Tuning a nanobody against an acetyltransferase

The starting design is a nanobody that sits against an acetyltransferase from Stenomitos frigidus, using both its CDR loops and one face of its framework. The target sequence may represent just one domain of the enzyme.

Target: MLLQDKRTGSLIEVVEIVDLINPAKDKISGRVQSGEEEQDKEPIAKATLVFPSGESLPRCWIDADYRETKTSGK

Starting nanobody: QVQLQESGGGVVGPGGSLRLACAFSGRTSGILAMAWFRQTPGEERDFVAAISLSDGKTSYGDFVEGRFTITRDNAKNTVNLQMNFLKPEDTADYYCAALVEIRPYKYAMYWGQGTQVTVSS

Here is the predicted structure of the unmutated complex.
């Protein structure tokens, strides 16, 4: 799975997808994509990541206190 | 696309157990992970558990504290949530979700309809 760093435009390979979905994890283990060489894993803040389309990640993956008012009617 | 159907919700006393199931069907190629979330009225969705379909690794919300176990049954195309030692604060709607790569580098989250779990004395 590839995400994008919204600050640099770099593509990031997500190593542990289950940590991406878990809002208790503020960072994920990722590899910055640079040519054909394999990069080392490094912690990458979820707050800097977007989908490669430029779309934001779902709030339920990032903010454990996220409030969704549309589904509750509030 | 991907279709998700939850089952196994119900009413149980404190300390009881329930087993939730999520059947996934339709275009199931490209599913990267399956997850459970829960929601109470007027509150946010809480992450419960996730499982990677590629390597079987799991992650749990902090409130789970070893009480819940997520597993995959490859033969049945289901993901299960075994819930033990249930507490009144576990009362919520439980939603199955799928993270899918719908085309190269395009991802979407699909949600089931939810199944109610009520823990009351």

Numbering runs sequentially along each chain, not by an antibody scheme. All structures and binding effects here are computed, not measured, and may be mistaken.

The binder's framework residues Phe37 and Phe47 meet at the target's Ile21. From CDR2, Lys57 forms a salt bridge with target Glu16, and Ser59 hydrogen-bonds to target Asn22. From CDR3, Leu99, Tyr105, Tyr107 and Met109 cover a hydrophobic patch that includes the target's Met1, Phe51 and Trp61. Each variant mutates the best design so far, the incumbent, and is compared with it.

What does Leu53→Arg/Met109→Trp do? The pair is predicted to diminish binding. Position 53, in CDR2, has no lasting contact with either side chain. Trp109 keeps methionine's contact with target Trp61 and also reaches Ile21, but the binder's Phe37 and Leu99 both lose Ile21. The large ring may be displacing its neighbors, though this variant cannot separate the mutations.

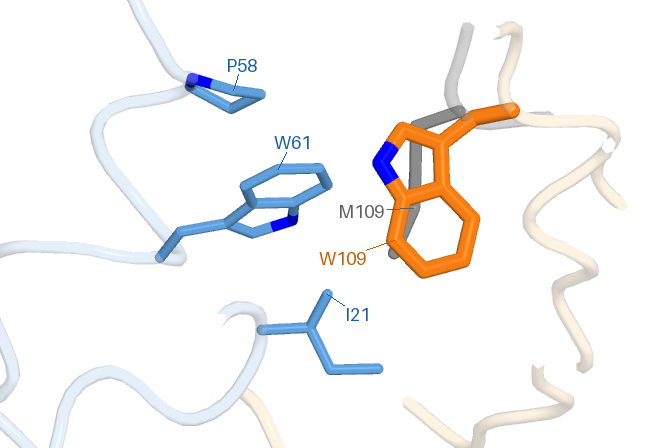
Met109→Trp beside target Ile21, Pro58 and Trp61, with the old side chain gray, the new one orange and target residues blue. The close-ups each come from a single predicted structure, whose polar contacts are dashed; the text follows the consensus of the predictions, so the two can differ.

And Met109→Trp alone? Predicted affinity falls here too. The tryptophan trades target Trp61 for Ile21, and again the binder's Phe37 and Leu99 give up Ile21. Arg53 is therefore not needed for the loss, and in these surroundings the ring seems to compete for surface that is already covered.

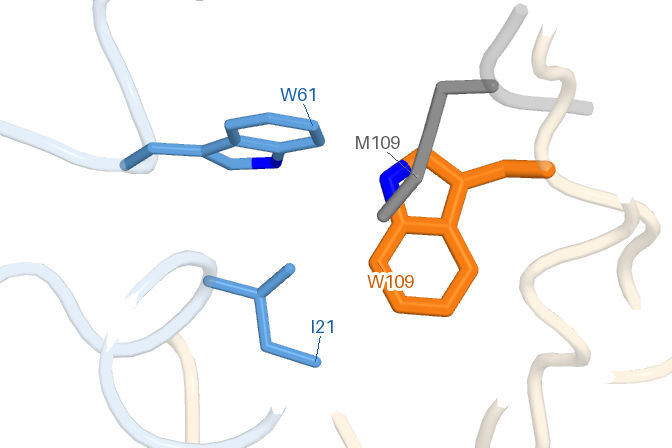
Met109→Trp with target Ile21 and Trp61.

How does Leu99→Ile fare in CDR3? It is predicted to boost binding, and it becomes the incumbent. The side chain keeps target Ile21 and Trp61 and exchanges Met1 for Ile17, while the binder's Ala33 gains Ile17 and Ala50 gains Ile21. Isoleucine is the same size as leucine but branches closer to the backbone, a shape that may let the nearby surface settle against the target's helix.

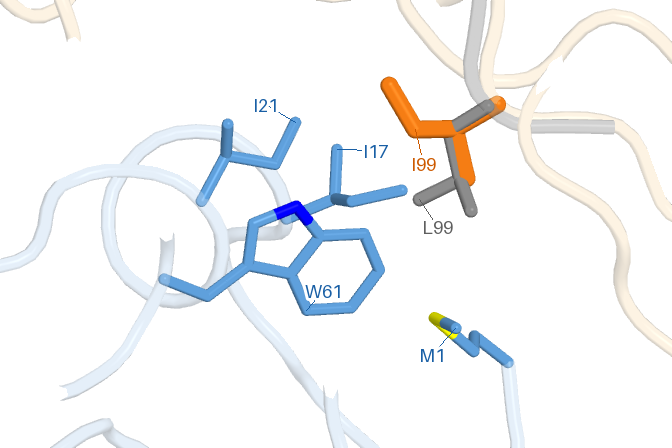
Leu99→Ile among target Met1, Ile17, Ile21 and Trp61.

What about Ala50→Ile/Tyr107→Val? This variant ranks far worse, and the pose shifts. Ile50, in CDR2, touches the same target Val18 and Ile21 that alanine does. Val107 retains target Met1 and Phe51 and picks up Trp61, but loses Pro52 and the hydrogen bond to the backbone of Leu2. Either crowding at position 50 or the missing tyrosine could be responsible.

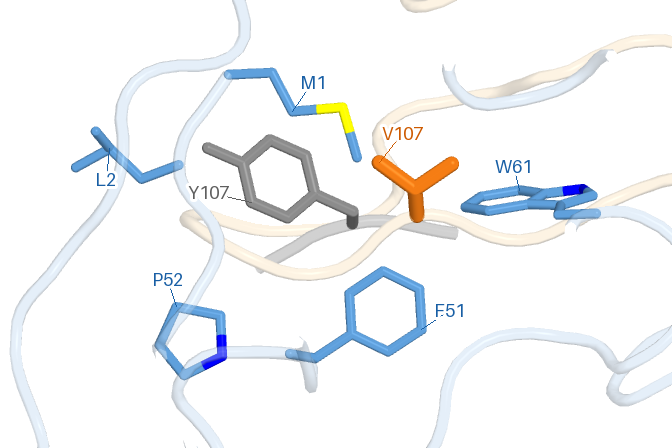
Tyr107→Val with target Met1, Leu2, Phe51, Pro52 and Trp61.

Does Ser52→Asp matter in CDR2? Predicted affinity stays about level, so the incumbent remains. Serine only grazes target Ile17 and Val18, while aspartate rests against Ile17. It gains no salt bridge or hydrogen bond to the target, which may be why the added charge achieves little.

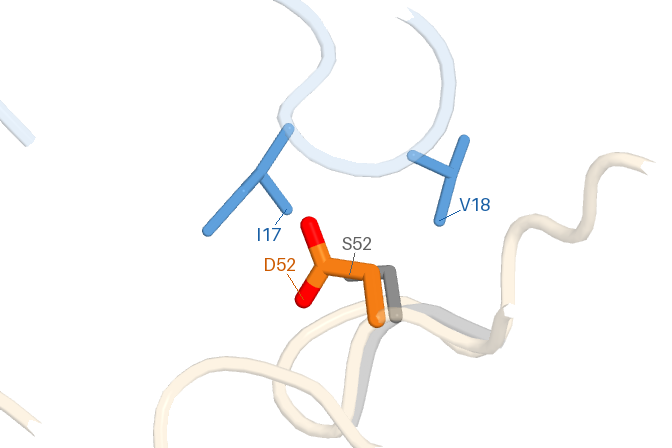
Ser52→Asp next to target Ile17 and Val18.

What happens with Ser59→Lys? It is predicted to impair binding severely. Lysine keeps the contact with target Val18 and forms a salt bridge with Asp19, but the hydrogen bond to Asn22 goes. The pose shifts, and the binder's Leu32, Phe37 and Glu44 lose target Met1, Cys60 and Tyr66 respectively. A new charge pair apparently cannot make up for a short polar side chain that suits the original seating.

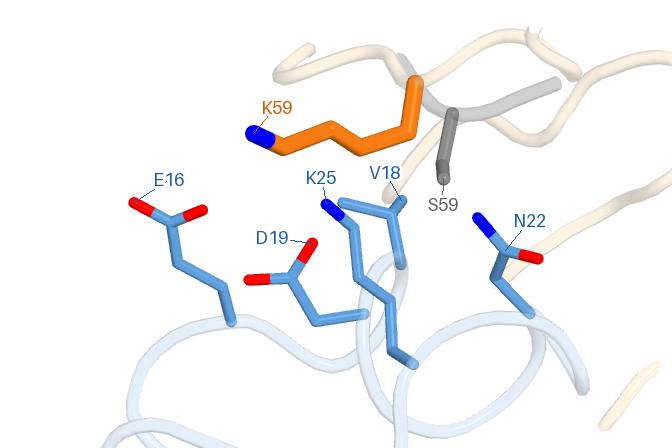
Ser59→Lys with target Glu16, Val18, Asp19, Asn22 and Lys25.

Does Leu53→Met make a difference? It ranks about the same and is not kept. Neither side chain settles against the target, so exchanging one hydrophobic residue for another has little to act on.

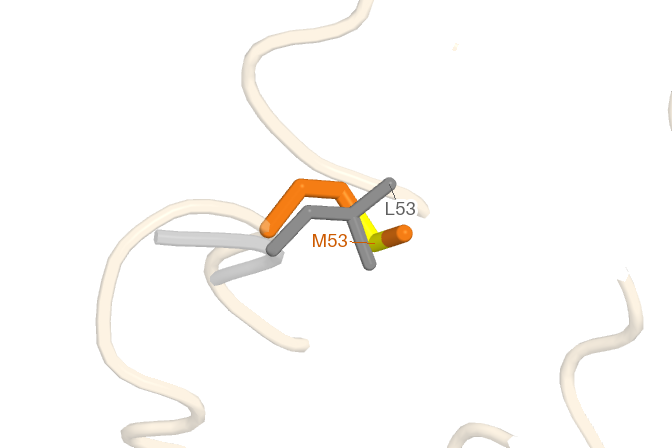
Leu53→Met, with no target residue near enough to draw.

What do Ser52→Asp/Met109→Trp do together? They are predicted to improve binding, and both join Ile99 in the new incumbent. Asp52 only brushes target Ile17 and Val18. Trp109 now spans target Ile21, Pro58, Cys60 and Trp61, where methionine meets just Trp61. The binder's Ile99 leaves Ile21 and gains Met1, and its Asp55 no longer sits close to the like charge of target Glu16.

Asp52 alone is neutral, and Trp109 alone ranks worse when position 99 is leucine. Isoleucine may leave the ring room to fit, but Trp109 is never tested with Ile99 in the absence of Asp52, so the credit belongs to the combination.

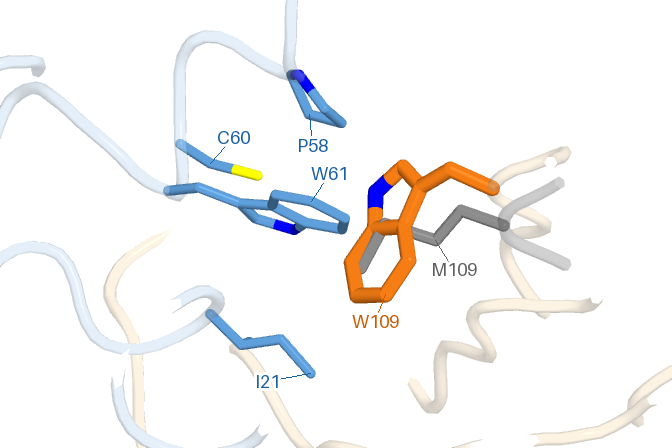
Met109→Trp against target Ile21, Pro58, Cys60 and Trp61.

Where does Leu53→Arg/Ile99→Leu lead? Predicted affinity falls sharply. Arg53 again finds no partner. Leu99 holds target Met1 and Trp61 but loses Phe51, and the binder's Phe37, Tyr107 and Trp109 lose target Cys60, Pro52 and Pro58 respectively. Position 99 is the likelier cause, since it lies within this cluster, but both mutations are present.

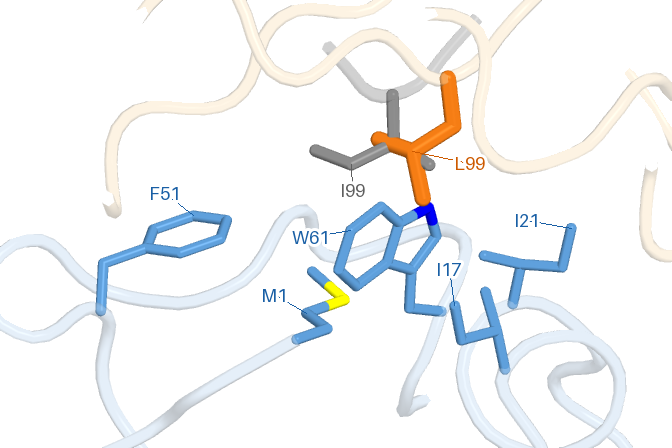
Ile99→Leu with target Met1, Ile17, Ile21, Phe51 and Trp61.

Does Ser29→Asp register in CDR1? Predicted binding is essentially unchanged, and the incumbent stays. Neither serine nor aspartate makes a stable contact with the target.

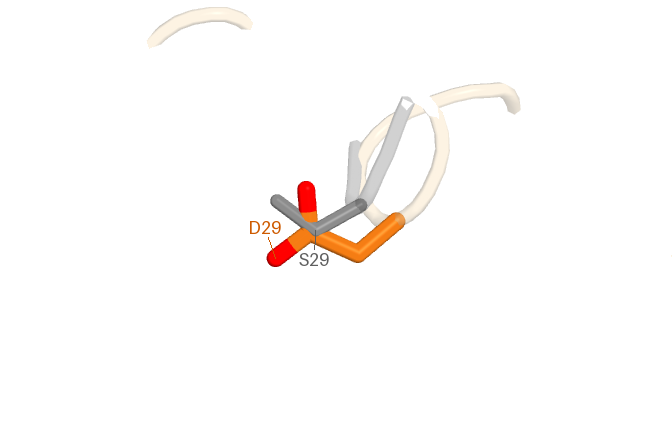
Ser29→Asp, with no target residue within drawing distance.

And Ser29→Asp/Ile99→Leu? This variant ranks far worse. Asp29 still has no partner, while Leu99 loses target Met1 and Phe51 and keeps only Trp61. The binder's Leu32 also loses Met1, and Phe37 loses Ile21 and Cys60. Because Asp29 alone is neutral, the evidence points to leucine. The branching at position 99 seems to affect how the whole hydrophobic face fits.

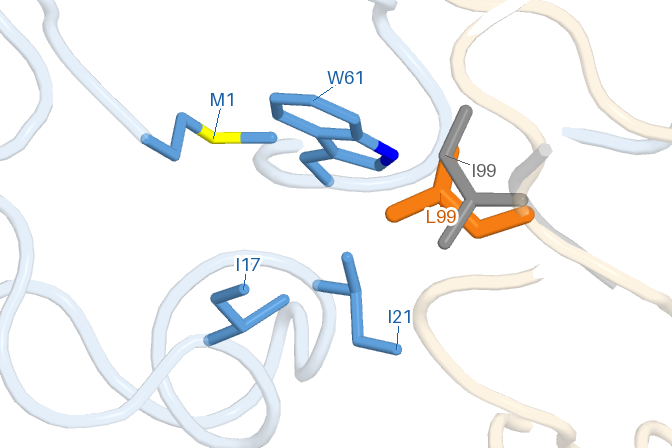
Ile99→Leu with target Met1, Ile17, Ile21 and Trp61, the old binder overlaid on the new pose.

What does Asp52→Met bring? It is predicted to diminish binding greatly. Methionine leans on target Ile17, which aspartate only skims, but the binder's Phe37 and Trp109 lose target Ile21, and Ile99 loses Met1. Serine and aspartate are both tolerated here, so the longer side chain may be propping the interface open. A hydrophobic contact gained in one place can cost others elsewhere.

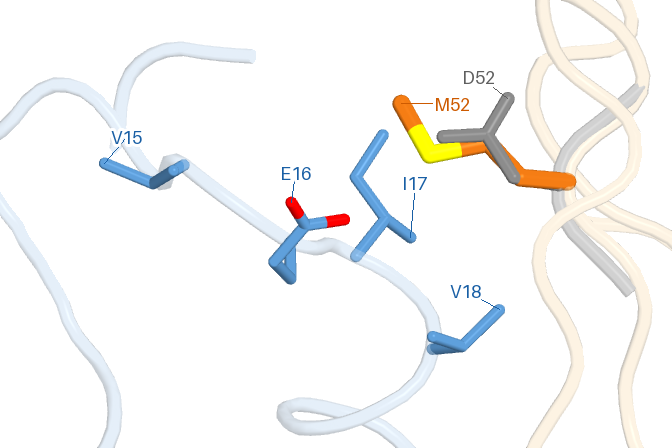
Asp52→Met beside target Val15, Glu16, Ile17 and Val18.

How about Asp55→Thr in CDR2? Predicted affinity holds steady, and the mutation is not adopted. Asp55 is already clear of target Glu16 in this incumbent, and threonine makes no lasting contact either, so there is probably little repulsion left to relieve.

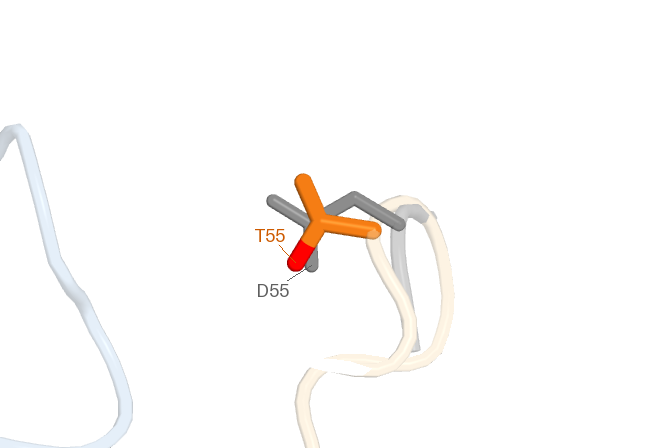
Asp55→Thr, with no target residue close enough to show.

Does Pro104→Arg change anything in CDR3? The variant ranks level with the incumbent, which stays. Although it adjoins the binder's interface residue Tyr105, position 104 does not engage the target as either proline or arginine.

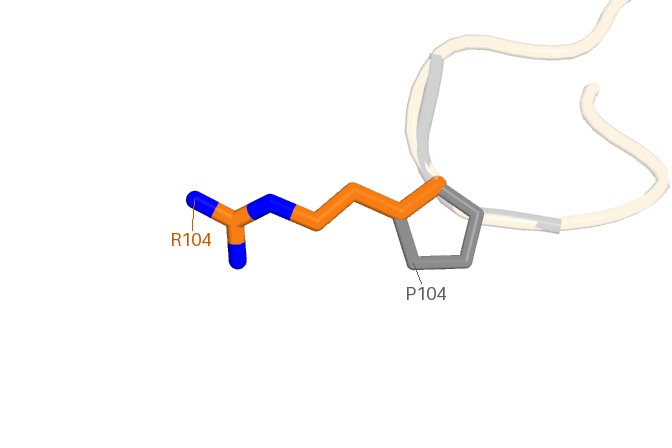
Pro104→Arg, with no target residue near enough to appear.

What is the effect of Met34→Val in CDR1? There is little predicted effect on binding, and methionine stays. Neither side chain has a persistent target contact, consistent with a position that usually points into the nanobody's own core.

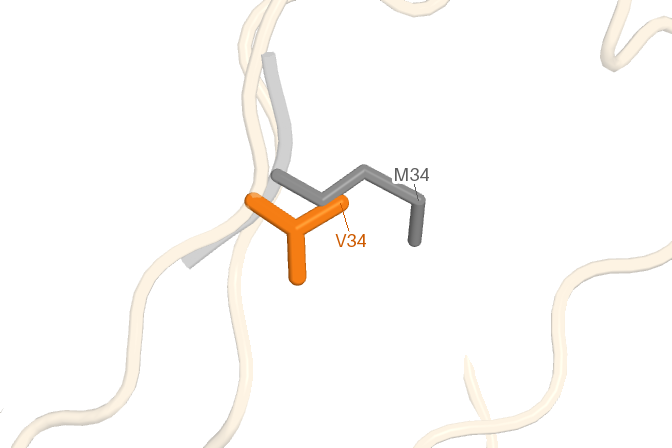
Met34→Val, with no target residue in drawing range.

What comes of Ile99→Phe/Tyr107→Arg? The pair ranks far worse, and no reliable pose emerges, so the new contacts cannot be read. In the incumbent, both positions touch target Met1 and Phe51. A bulky ring at one and a positive charge at the other could each disrupt that hydrophobic patch, and this variant cannot say which does.

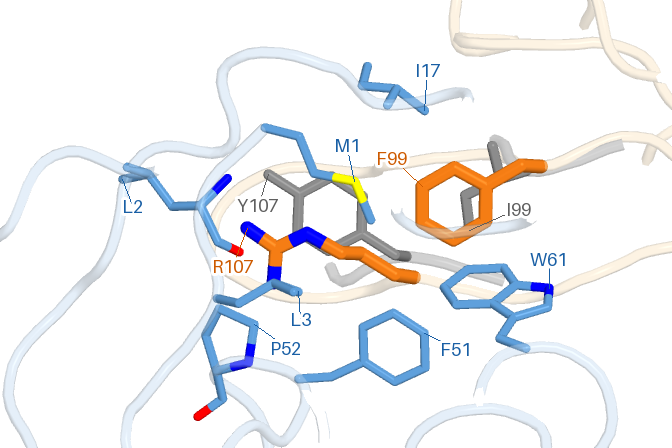
Ile99→Phe/Tyr107→Arg overlaid on the earlier design's pose, with target Met1, Leu2, Leu3, Ile17, Phe51, Pro52 and Trp61.

How does Met34→Val/Lys106→His compare? Predicted affinity is about the same, and the incumbent is retained. Val34 again stays out of the interface. His106, in CDR3, gives up lysine's salt bridge with target Glu55 and gains nothing in return. That bridge seems dispensable, as charge pairs exposed to water often are.

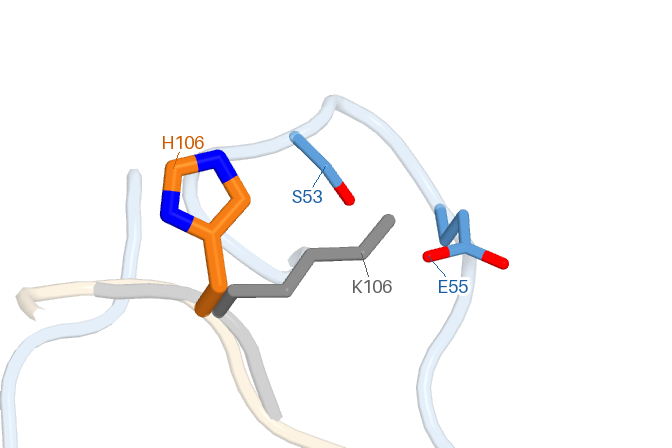
Lys106→His near target Ser53 and Glu55.

What does Tyr107→Val do by itself? It is predicted to impair binding heavily. Valine still touches target Met1 and Phe51, but loses Pro52 and the hydrogen bond to the backbone of Leu2. The binder's Ile99 gains target Ile17 and Ile21, evidently without compensating. Tyrosine's reach and hydrogen bonding both plausibly matter. Its loss could also account for the earlier Ala50→Ile/Tyr107→Val result, leaving the effect of Ile50 unresolved.

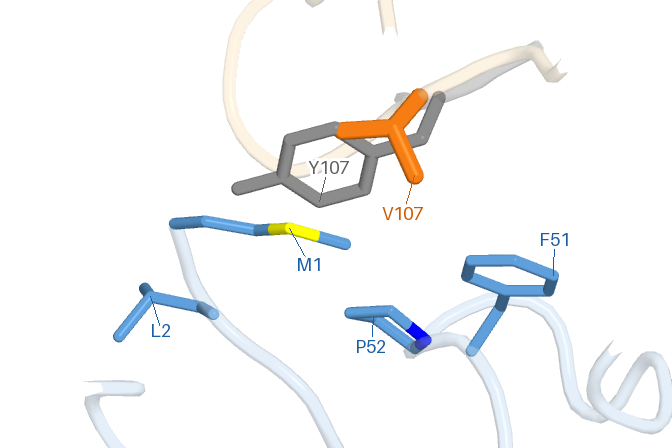
Tyr107→Val with target Met1, Leu2, Phe51 and Pro52.

The best design overall carries Ser52→Asp/Leu99→Ile/Met109→Trp. It ranks far better than the start, with moderate confidence in its predicted interface.

Final nanobody: QVQLQESGGGVVGPGGSLRLACAFSGRTSGILAMAWFRQTPGEERDFVAAIDLSDGKTSYGDFVEGRFTITRDNAKNTVNLQMNFLKPEDTADYYCAAIVEIRPYKYAWYWGQGTQVTVSS

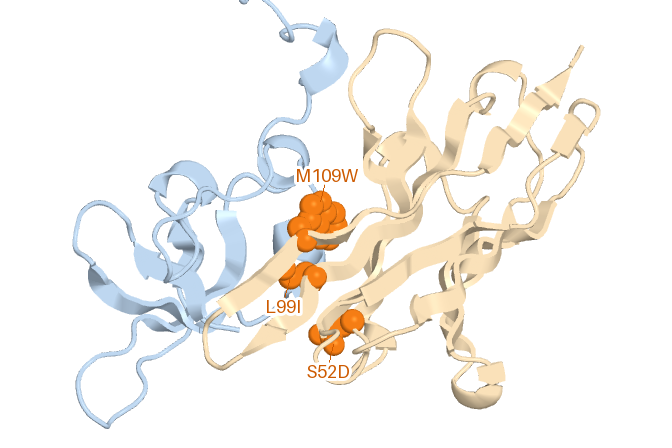
The final complex, with the target pale blue, the binder pale orange and side chains that differ from the start as orange spheres.

For this target, the predictions favor a closely fitted hydrophobic CDR3. They prefer isoleucine to leucine at binder position 99, against target Met1, Phe51 and Trp61. Position 107 favors tyrosine, which covers target Pro52 and hydrogen-bonds to the Leu2 backbone. Tryptophan at 109 spans target Ile21, Pro58, Cys60 and Trp61, but is favored only in the design that also has Ile99 and Asp52.

In CDR2, the predictions favor short polar side chains: serine at 59 for target Asn22, and aspartate or serine at 52 beside target Ile17. The binder's Leu32, Phe37, Phe47, Tyr105 and Trp111 extend the hydrophobic face, while its Glu44, Asp46 and Lys57 pair with target Lys70, Arg67 and Glu16 respectively, though no variant tests these residues.

The changes to avoid are a long side chain such as methionine at 52 or lysine at 59, a return to leucine at 99, and shrinking Tyr107 to valine. Mutations away from the contact surface, at 29, 34, 53, 55 and 104, offer no predicted gain on their own.